# Swapping side chains on an antibody against ComGG

Our target is competence protein ComGG from Lactococcus: MTAVVDNQKNLNSQKSFLIAQLMAKMTVGMSHDQTNGKIVFNHGRVEYQKTGEKLVISVSLTDGGDYRFKLPLSEKTN

Our starting antibody Fv, with VH and VL each numbered sequentially: VH: EVQLEQSGAELMKPGASVKISCKATGYTFTNYFIEWIKQRPGHSLEWIGEIYPGLGLAYYNEKVKGKVTFTADASSNTAYMQLSSLTSEDSAVYYCARYSSDDQYWGQGTTLTVSS VL: DIELTQSPATLSVTPGDSVSLSCRASQSIYGFLHWYQQKSHESPRLLIKYASQSMSGIPSRFSGSGSGTDFTLSINSVETEDFGVYFCQQTFSKQYTFGGGTKLDIK

Modelled complex:
């Protein structure tokens, strides 16, 4: 019984993290020229700021999850 | 021109409920968050939370859990904040504001006085 | 919650003085720090967003700097219309918070 409950909690946490990760990756593409902004998604909201060649991203999910990401704006042209 | 016009001052008794309105003009109401901020006399600003009218998506400060409810009416371009079970700690000026990447607009404030 | 500590609480200056207002966060908020001005009997006004980005129409004598935990609002050559209270705000966490404010008074 306990093991089944723990797996459900773990799967829910993994789902929330994957959703937040997807929102963060989508934000990189949606940010375009903006140095900062706030974007709404069905699952929550994102606030971002460009810092050098990276985007610092704060994700707030409707389920209460709160995640932080630092993603490259784009792959450099080699 | 973007404008946020709030409802007038309220004088309420403890235990009552009150609904403060924030009517927006000059922009697409459903496309921006409306922020709600509390300021007690002689105190700092306190973020109460926000609503995204286009989806009815609301976020609340944990400290106001169960006390505050946000709603929005797209047909009237009006956001609402309802406060329940009023106490003297709820006496304050309440602001609505619209944040964006380029600009920020504030309502004039609504004074709530809770007195026995 | 992320706490923001503003100092000094009150700053008394003569018009023409240059001043610096401090805001310190209890943990790193990167550059998600915003500065507001509130004059007596008025709504707050956003001056600086994201630590250093001036809002449209804000006089050039206002500037912001800092990242991480330590932030500064600078006012070069204070003018009489600058007196009021200044607040910092963070939007890094979902629980937005304001600092306690710095009152800028005429000496």
């Amino acid at each position: 019984m306990t093991a089944v409950v723990d797996n459900q909690k773990n799967l829910n946490s993994q789902k929330s993290f994957l959703i937040a990760q997807l929102m963060a990756k989508m934000t990189v593409g949606m940010s375009h020229d903006q140095t900062n902004g706030k974007i709404v998604f069905n699952h929550g909201r994102v606030e971002y700021q460009k810092t050098g060649e990276k985007l610092v991203i704060s994700v707030s999910l409707t389920d209460g999850g709160d995640y932080r990401f630092k993603l490259p704006l784009s792959e450099k042209t080699n | 021109e973007v404008q946020l016009e709030q409802s007038g001052a309220e004088l309420m008794k403890p235990g009552a409920s009150v609904k403060i309105s924030c009517k927006a003009t000059g922009y697409t109401f459903t496309n921006y968050f409306i922020e709600w901020i509390k300021q007690r006399p002689g105190h700092s600003l306190e973020w109460i939370g926000e609503i995204y009218p286009g989806l009815g998506l609301a976020y609340y400060n944990e400290k106001v859990k169960g006390k505050v409810t946000f709603t929005a009416d797209a047909s009237s371009n009006t956001a609402y904040m309802q406060l329940s079970s009023l106490t003297s700690e709820d006496s304050a000026v309440y602001y609505c504001a619209r944040y964006s990447s380029d600009d920020q607009y504030w309502g004039q404030g609504t004074t709530l006085t809770v007195s026995s | 919650d992320i706490e923001l500590t503003q100092s000094p609480a009150t700053l008394s200056v003569t018009p023409g003085d240059s001043v610096s207002l401090s805001c310190r966060a209890s943990q790193s908020i990167y550059g998600f720090l915003h500065w507001y001005q509130q004059k007596s009997h008025e709504s707050p006004r956003l001056l600086i967003k994201y630590a250093s980005q001036s809002m449209s129409g804000i006089p050039s004598r206002f500037s912001g700097s800092g990242s991480g935990t330590d932030f500064t609002l600078s006012i070069n050559s204070v003018e009489t219309e600058d007196f009021g209270v200044y607040f910092c705000q963070q939007t890094f966490s979902k629980q937005y918070t304001f600092g306690g404010g710095t009152k800028l008074d005429i000496k």

Every structure and verdict here comes from prediction, and no affinity has been measured.

## Glutamine in place of VH Glu50, histidine in place of VH Leu55, leucine in place of VL Gln53

The predicted call on this mutant: far worse. It has no reliable pose, so let's consider what it gives up. In CDR-H2, Glu50 forms salt bridges with target Lys38 and Arg45, which neutral glutamine cannot do, while Leu55 only grazes the target. Leucine also cannot supply VL Gln53's hydrogen bond to target Asn36. The starting design remains the parent sequence.

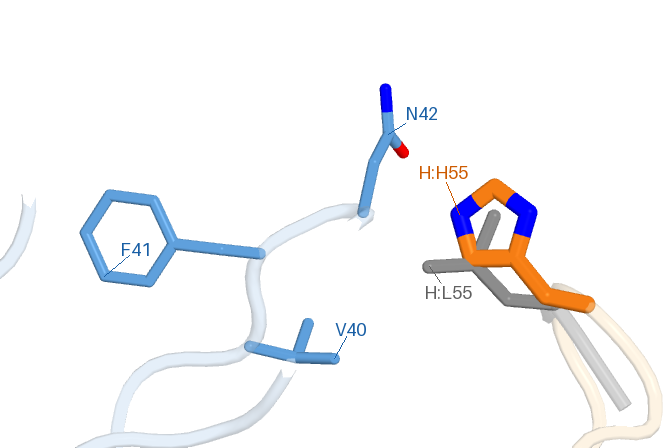
Histidine in place of VH Leu55, overlaid on the parent's pose near target Val40, Phe41 and Asn42, with old side chain gray, new orange and target blue. The close-ups each come from a single predicted structure, whose polar contacts are dashed; only those that persist from model to model count as bonds in the text.

## Tryptophan in place of VL Phe32, aspartate in place of VL Phe92, glutamine in place of VL Tyr96

These swaps render the binder far less sticky in the model, with no dependable pose. In the parent, Phe32 of CDR-L1 lies against target Glu47, Tyr48, Gln49 and Val56. In CDR-L3, Phe92 rests on target Arg68, and Tyr96 hydrogen-bonds to target Lys38 and Glu47. Enlarging one ring while removing the others plausibly spoils the fit.

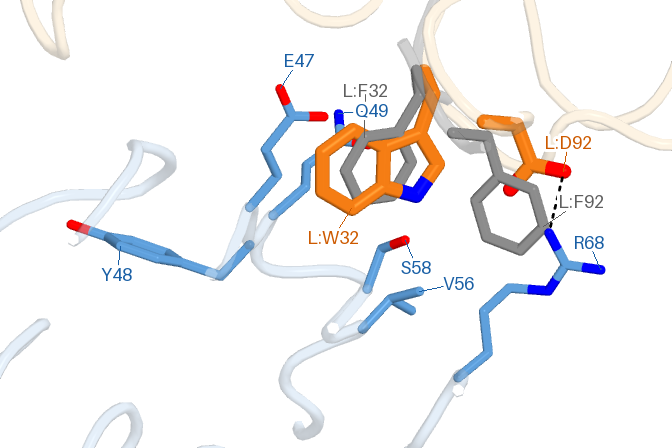
Tryptophan in place of VL Phe32 and aspartate in place of VL Phe92, with target Glu47, Gln49, Val56 and Arg68.

## Methionine in place of VH Leu57, asparagine in place of VH Ser101, arginine in place of VL Lys94

This complex is predicted to hold together more tightly than the parent's. In CDR-H2, flexible Met57 keeps leucine's contact with target Thr62 and also reaches Gly44. In CDR-H3, where serine hardly touched, Asn101 meets target Gly37 and hydrogen-bonds to the Lys38 backbone.

VL Arg94 retains the hydrogen bond to target Gly64's backbone, now leaning on Ser60 and Gly64 instead of Asp66. VH Tyr59 loses its bond to target Arg45's backbone, but the added reach may compensate. This becomes our parent sequence.

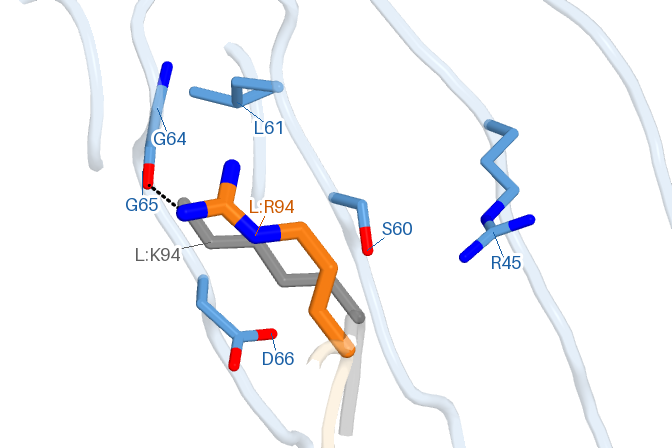
Arginine in place of VL Lys94, with target Ser60, Gly64 and Asp66.

## Arginine in place of VH Tyr52, isoleucine in place of VH Asn101, glutamine in place of VL Arg94

Predicted engagement wanes sharply, and the pose is uncertain. Tyr52 of CDR-H2 covers target Val40, an unpromising partner for a charged group. Isoleucine cannot make Asn101's side-chain hydrogen bond, and glutamine is shorter than Arg94. Any of these could contribute.

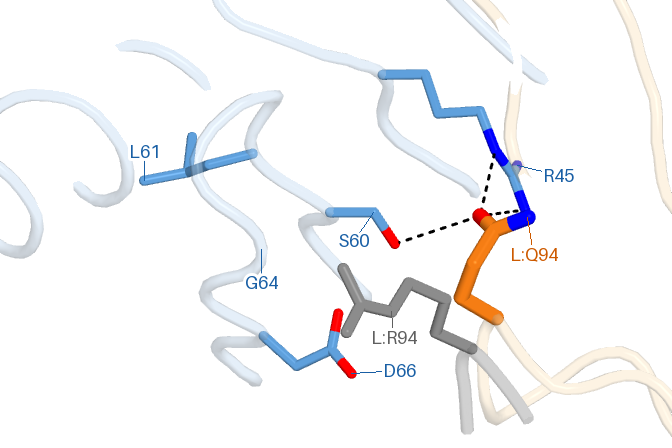
Glutamine in place of VL Arg94, with target Ser60, Gly64 and Asp66.

## Valine in place of VL Gly31, glutamine in place of VL Lys49, asparagine in place of VL Thr91

We note much weaker predicted binding, without a trustworthy pose. Gly31 of CDR-L1 sits by target Gln49, where valine may crowd things. Framework Lys49 only brushes target Asn36. Thr91 of CDR-L3 hydrogen-bonds to target Glu47, and asparagine might not preserve that geometry.

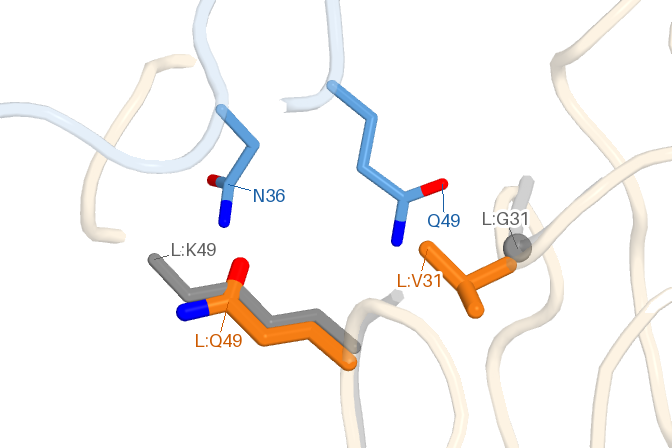
Valine in place of VL Gly31 and glutamine in place of VL Lys49, overlaid on the parent's pose near target Asn36 and Gln49.

## Glutamate in place of VL Tyr30, tryptophan in place of VL Phe92, threonine in place of VL Gln95

The predicted call: better. Tyr30 of CDR-L1 rested against target Val56 and Lys70; glutamate keeps the Val56 contact and answers the lysine's charge with a salt bridge. Trp92 preserves the backbone hydrogen bond to target Ser58, and its larger ring spreads beyond Arg68 onto Val56 and Ser58. Position 95 makes no lasting contact either way.

Charge pairing and broader coverage both look helpful, though we cannot separate them. All these swaps enter the parent sequence.

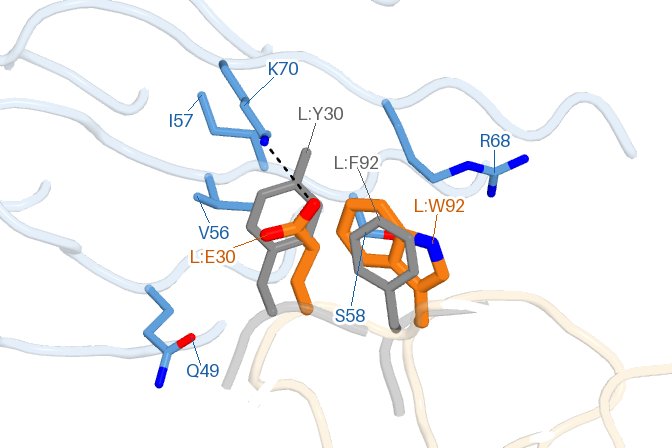
Tryptophan in place of VL Phe92 and glutamate in place of VL Tyr30, with target Val56, Ser58, Arg68 and Lys70.

## Leucine in place of VH Asn31, glutamate in place of VH Tyr99, isoleucine in place of VL Glu30

These swaps make the modelled binder less sticky. Position 31 in CDR-H1 still just skims target Val40. Glu99 in CDR-H3 gains a salt bridge to target Lys38, while Ile30 keeps target Val56 but forfeits the bridge to Lys70. Why might that trade disappoint? Lys38 already has an acidic partner in VH Glu50, so another may add little.

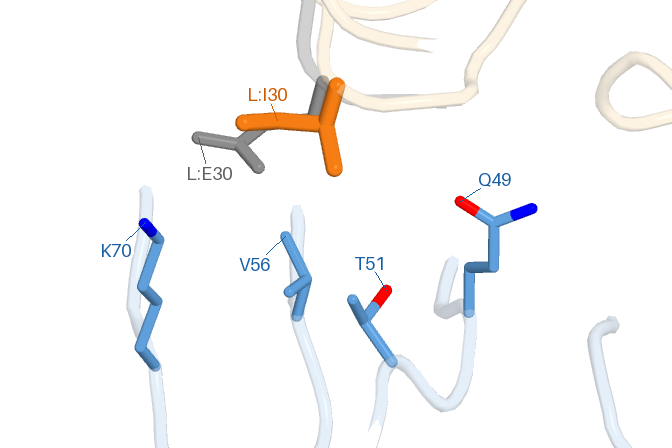
Isoleucine in place of VL Glu30, with target Val56 and Lys70.

## Aspartate in place of VH Gln104, glycine in place of VL Ser93

This complex is predicted to be far tighter than the parent's. Yet position 104 in CDR-H3 has no persistent target contact before or after, and position 93 in CDR-L3 merely grazes target Arg68, now also Arg45.

Look elsewhere: VH Phe33 settles onto target Lys38 and Val40, and VH Glu35 shifts its salt bridge from target Arg45 to Lys38. Glycine may let the loop seat differently, but direct contacts don't explain the gain. Both swaps join the parent sequence.

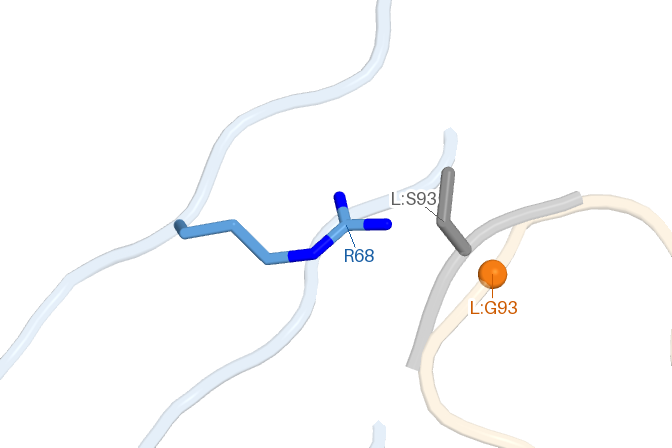
Glycine in place of VL Ser93, with target Arg68.

## Valine in place of VH Phe33, phenylalanine in place of VH Tyr59, tyrosine in place of VL Gly31

Modelled engagement falls steeply. Phe33 of CDR-H1 covers target Lys38, Val40 and Arg45, a patch that valine scarcely reaches. Phe59 in CDR-H2 still packs, but without a hydroxyl it loses the hydrogen bonds to the backbone of target Arg45 and Ser60. Tyr31 adds packing on target Gln49 and Thr51, apparently too little to compensate.

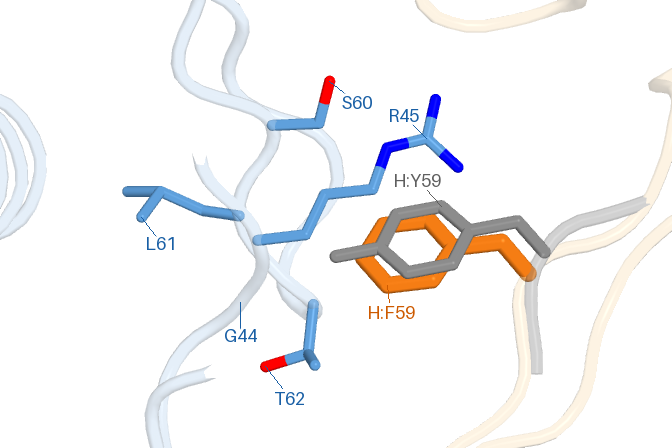
Phenylalanine in place of VH Tyr59, with target Gly44, Arg45, Ser60 and Leu61.

## Leucine in place of VH Met57, serine in place of VH Asn101, lysine in place of VL Arg94

Here we note far weaker predicted binding on restoring these starting residues. Contacts have shifted since we met them: in the current parent, Met57 reaches target Val40, Asn101 hydrogen-bonds to target Gln34, and Arg94 bonds to target Leu61's backbone and salt-bridges Asp66. All of those vanish, although lysine finds target Gly64's backbone. Keeping a positive charge does not reproduce arginine's network.

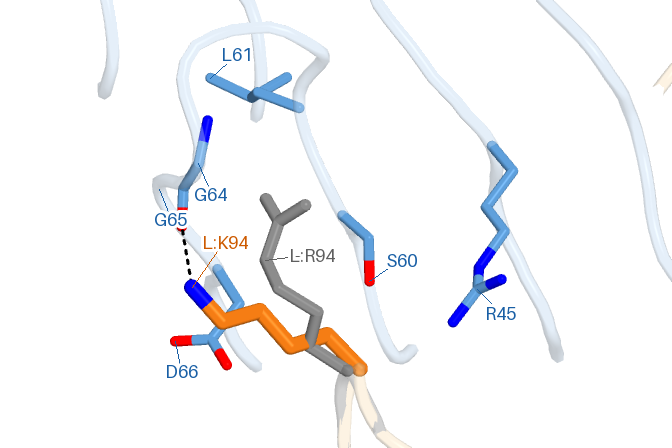
Lysine in place of VL Arg94, with target Leu61, Gly64 and Asp66.

## Glutamate in place of VH Met57, tyrosine in place of VL Gly31, valine in place of VL Tyr50

The predicted call: far worse. Glu57 keeps target Thr62 but leaves Val40 and Gly44, surfaces that offer a charge little. Tyr31 again meets target Gln49 and Thr51. Val50 in CDR-L2 still touches target Asn36 and Gln49 but loses its backbone hydrogen bond to Gln49. That bond also disappears in the earlier Tyr31 mutant, so valine may not be responsible.

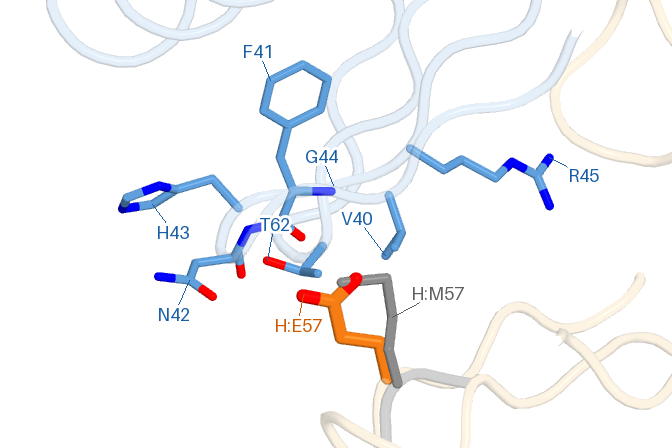
Glutamate in place of VH Met57, with target Val40, Gly44 and Thr62.

## Leucine in place of VH Met57, aspartate in place of VL Glu30, serine in place of VL Gly93

These swaps leave the binder much less sticky in the prediction. Asp30 preserves the salt bridge to target Lys70, and Ser93 even gains a hydrogen bond to target Arg68. But Leu57 retains only target Thr62, VH Tyr59 lets go of target Ser60, and VL Arg94 loses its backbone bond to target Arg45. A new bond can evidently come with a poorer fit nearby.

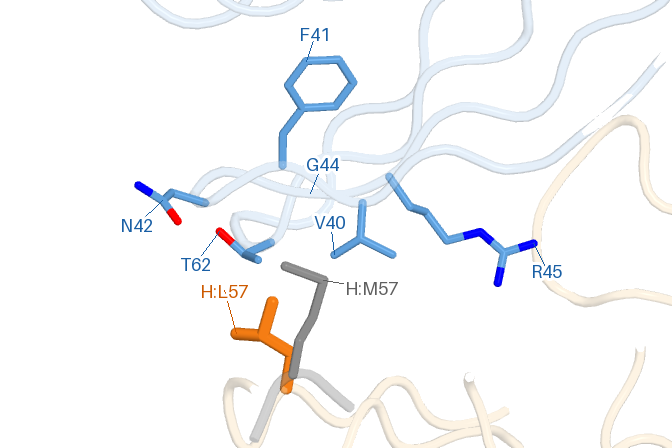
Leucine in place of VH Met57, with target Val40, Gly44 and Thr62.

## Glutamate in place of VL Phe32, tryptophan in place of VL Tyr50

This complex is predicted to be far looser, with no reliable pose. Glutamate removes Phe32's broad ring and would put negative charge near target Glu47. Tryptophan may be too bulky where Tyr50 meets target Asn36 and Gln49.

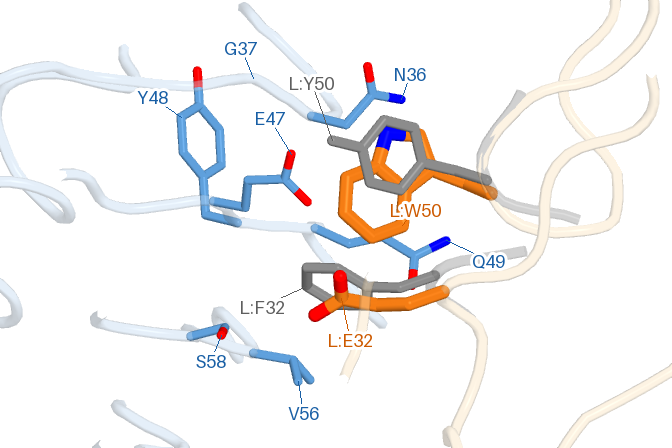
Tryptophan in place of VL Tyr50 and glutamate in place of VL Phe32, overlaid on the parent's pose near target Asn36, Glu47 and Gln49.

## Alanine in place of VH Asn101, arginine in place of VL Glu30, alanine in place of VL Gly93

Computed engagement drops sharply, leaving the pose unresolved. Ala101 cannot replace asparagine's hydrogen bond to target Gln34. Arg30 would face target Lys70 with like charge, and Ala93 may restrict a backbone that glycine leaves flexible.

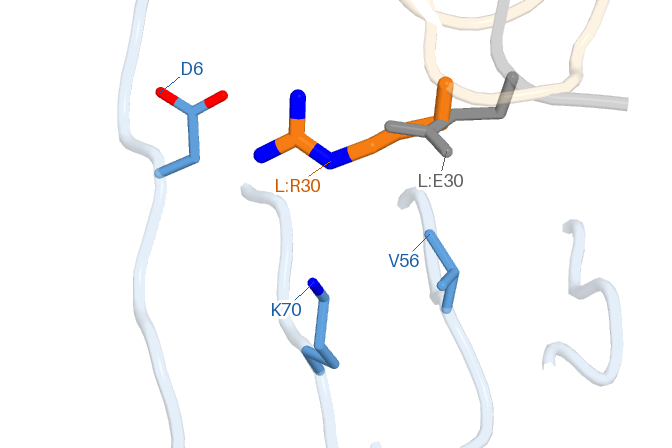
Arginine in place of VL Glu30, with target Asp6, Val56 and Lys70.

## Serine in place of VL Thr91, aspartate in place of VL Trp92, glutamine in place of VL Gly93

We note far weaker predicted binding and no convincing pose. Serine keeps a hydroxyl that might serve target Glu47, but aspartate discards the ring covering target Val56, Ser58 and Arg68, and glutamine may constrain CDR-L3. Neither Asp92 mutant fares well, despite the nearby arginine, though each carries other swaps.

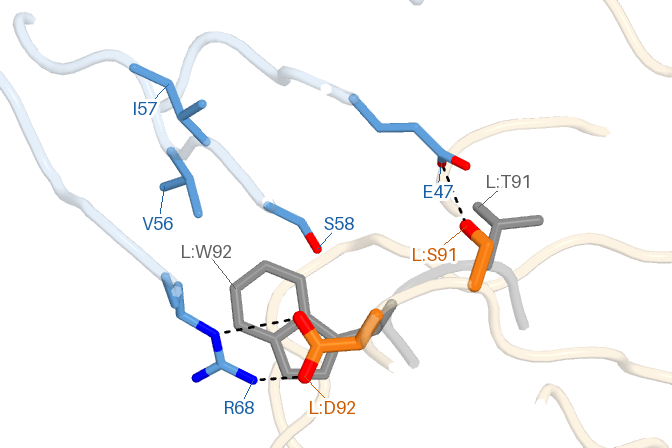
Aspartate in place of VL Trp92 and serine in place of VL Thr91, with target Glu47, Val56, Ser58 and Arg68.

## Phenylalanine in place of VH Tyr52, proline in place of VL Gly31, tyrosine in place of VL Arg94

The predicted call: far worse. Phe52 still covers target Val40, and Pro31 gains packing on target Gln49 and Val56. Tyr94 touches target Ser60 but loses the Asp66 salt bridge and the Leu61 backbone bond, plausibly the larger cost. VH Met57 also slips off target Gly44 and Thr62.

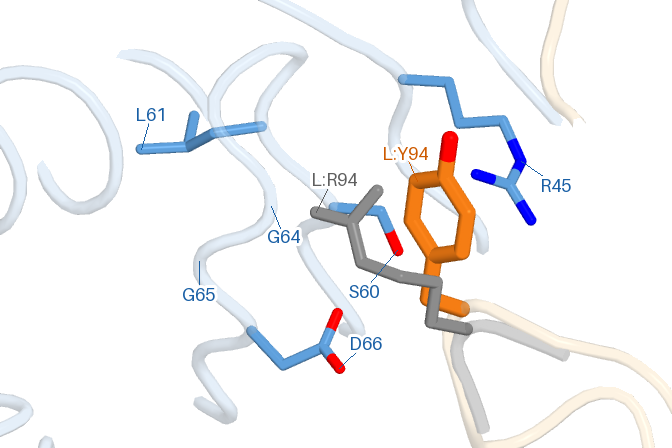
Tyrosine in place of VL Arg94, with target Ser60, Leu61 and Asp66.

## Tryptophan in place of VH Leu55, serine in place of VH Tyr59, valine in place of VL Tyr96

These swaps render the modelled binder far less sticky. Trp55 packs against target Val40, Phe41 and Asn42, which leucine only brushed. But Ser59 and Val96 make no sustained contact, whereas both tyrosines flanked target Arg45 and supplied hydrogen bonds. Extra packing at the edge seems a poor substitute.

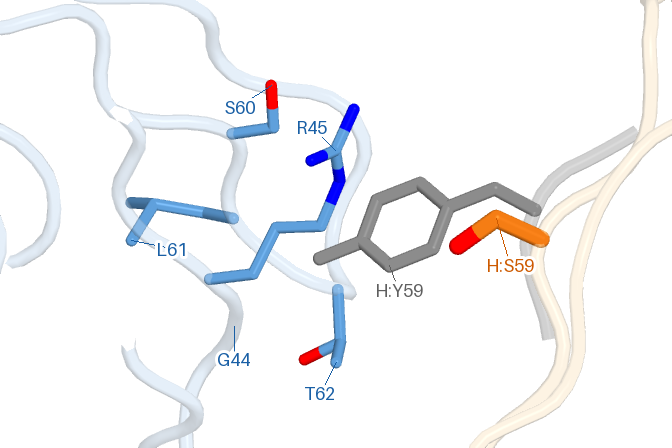
Serine in place of VH Tyr59, with target Arg45 and Ser60.

## What ComGG wants from a binder

Our best design, predicted with a confident interface to bind far better than the start, is: VH: EVQLEQSGAELMKPGASVKISCKATGYTFTNYFIEWIKQRPGHSLEWIGEIYPGLGMAYYNEKVKGKVTFTADASSNTAYMQLSSLTSEDSAVYYCARYSNDDDYWGQGTTLTVSS VL: DIELTQSPATLSVTPGDSVSLSCRASQSIEGFLHWYQQKSHESPRLLIKYASQSMSGIPSRFSGSGSGTDFTLSINSVETEDFGVYFCQQTWGRTYTFGGGTKLDIK

It carries VH Met57, Asn101 and Asp104, and VL Glu30, Trp92, Gly93, Arg94 and Thr95.

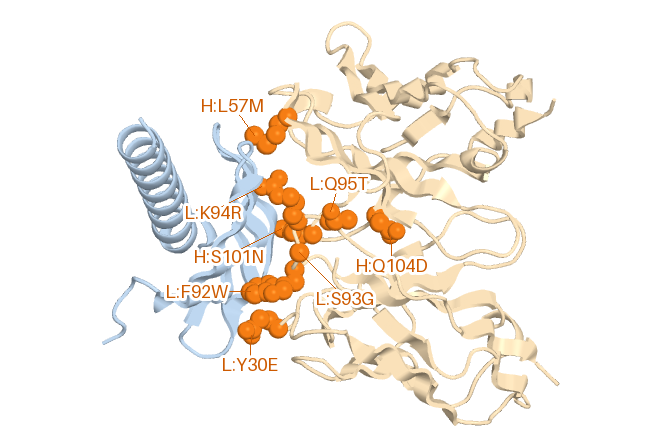
The final complex, with target pale blue, binder pale orange and side chains differing from the start as orange spheres.

Since the swaps come in groups, each position's lesson is an inference. The predictions favor matched charges across the target's strands: acidic VH Glu35 and Glu50 at the Lys38–Arg45 patch, VL Glu30 opposite Lys70, and VL Arg94 opposite Asp66.

They favor rings at VH Phe33 and Tyr52 over target Val40, VL Phe32 and Tyr50 around target Gln49, and VL Trp92 across target Val56, Ser58 and Arg68. VH Tyr59 and VL Tyr96 supply both rings and hydrogen-bonding hydroxyls. Flexible VH Met57, polar VH Asn101 and VL Thr91, and glycines at VL 31 and 93 complete the fit.

What they disfavor is shrinking those rings, adding bulk at the glycines, putting like charges face to face, or giving up established hydrogen bonds for extra packing at the rim.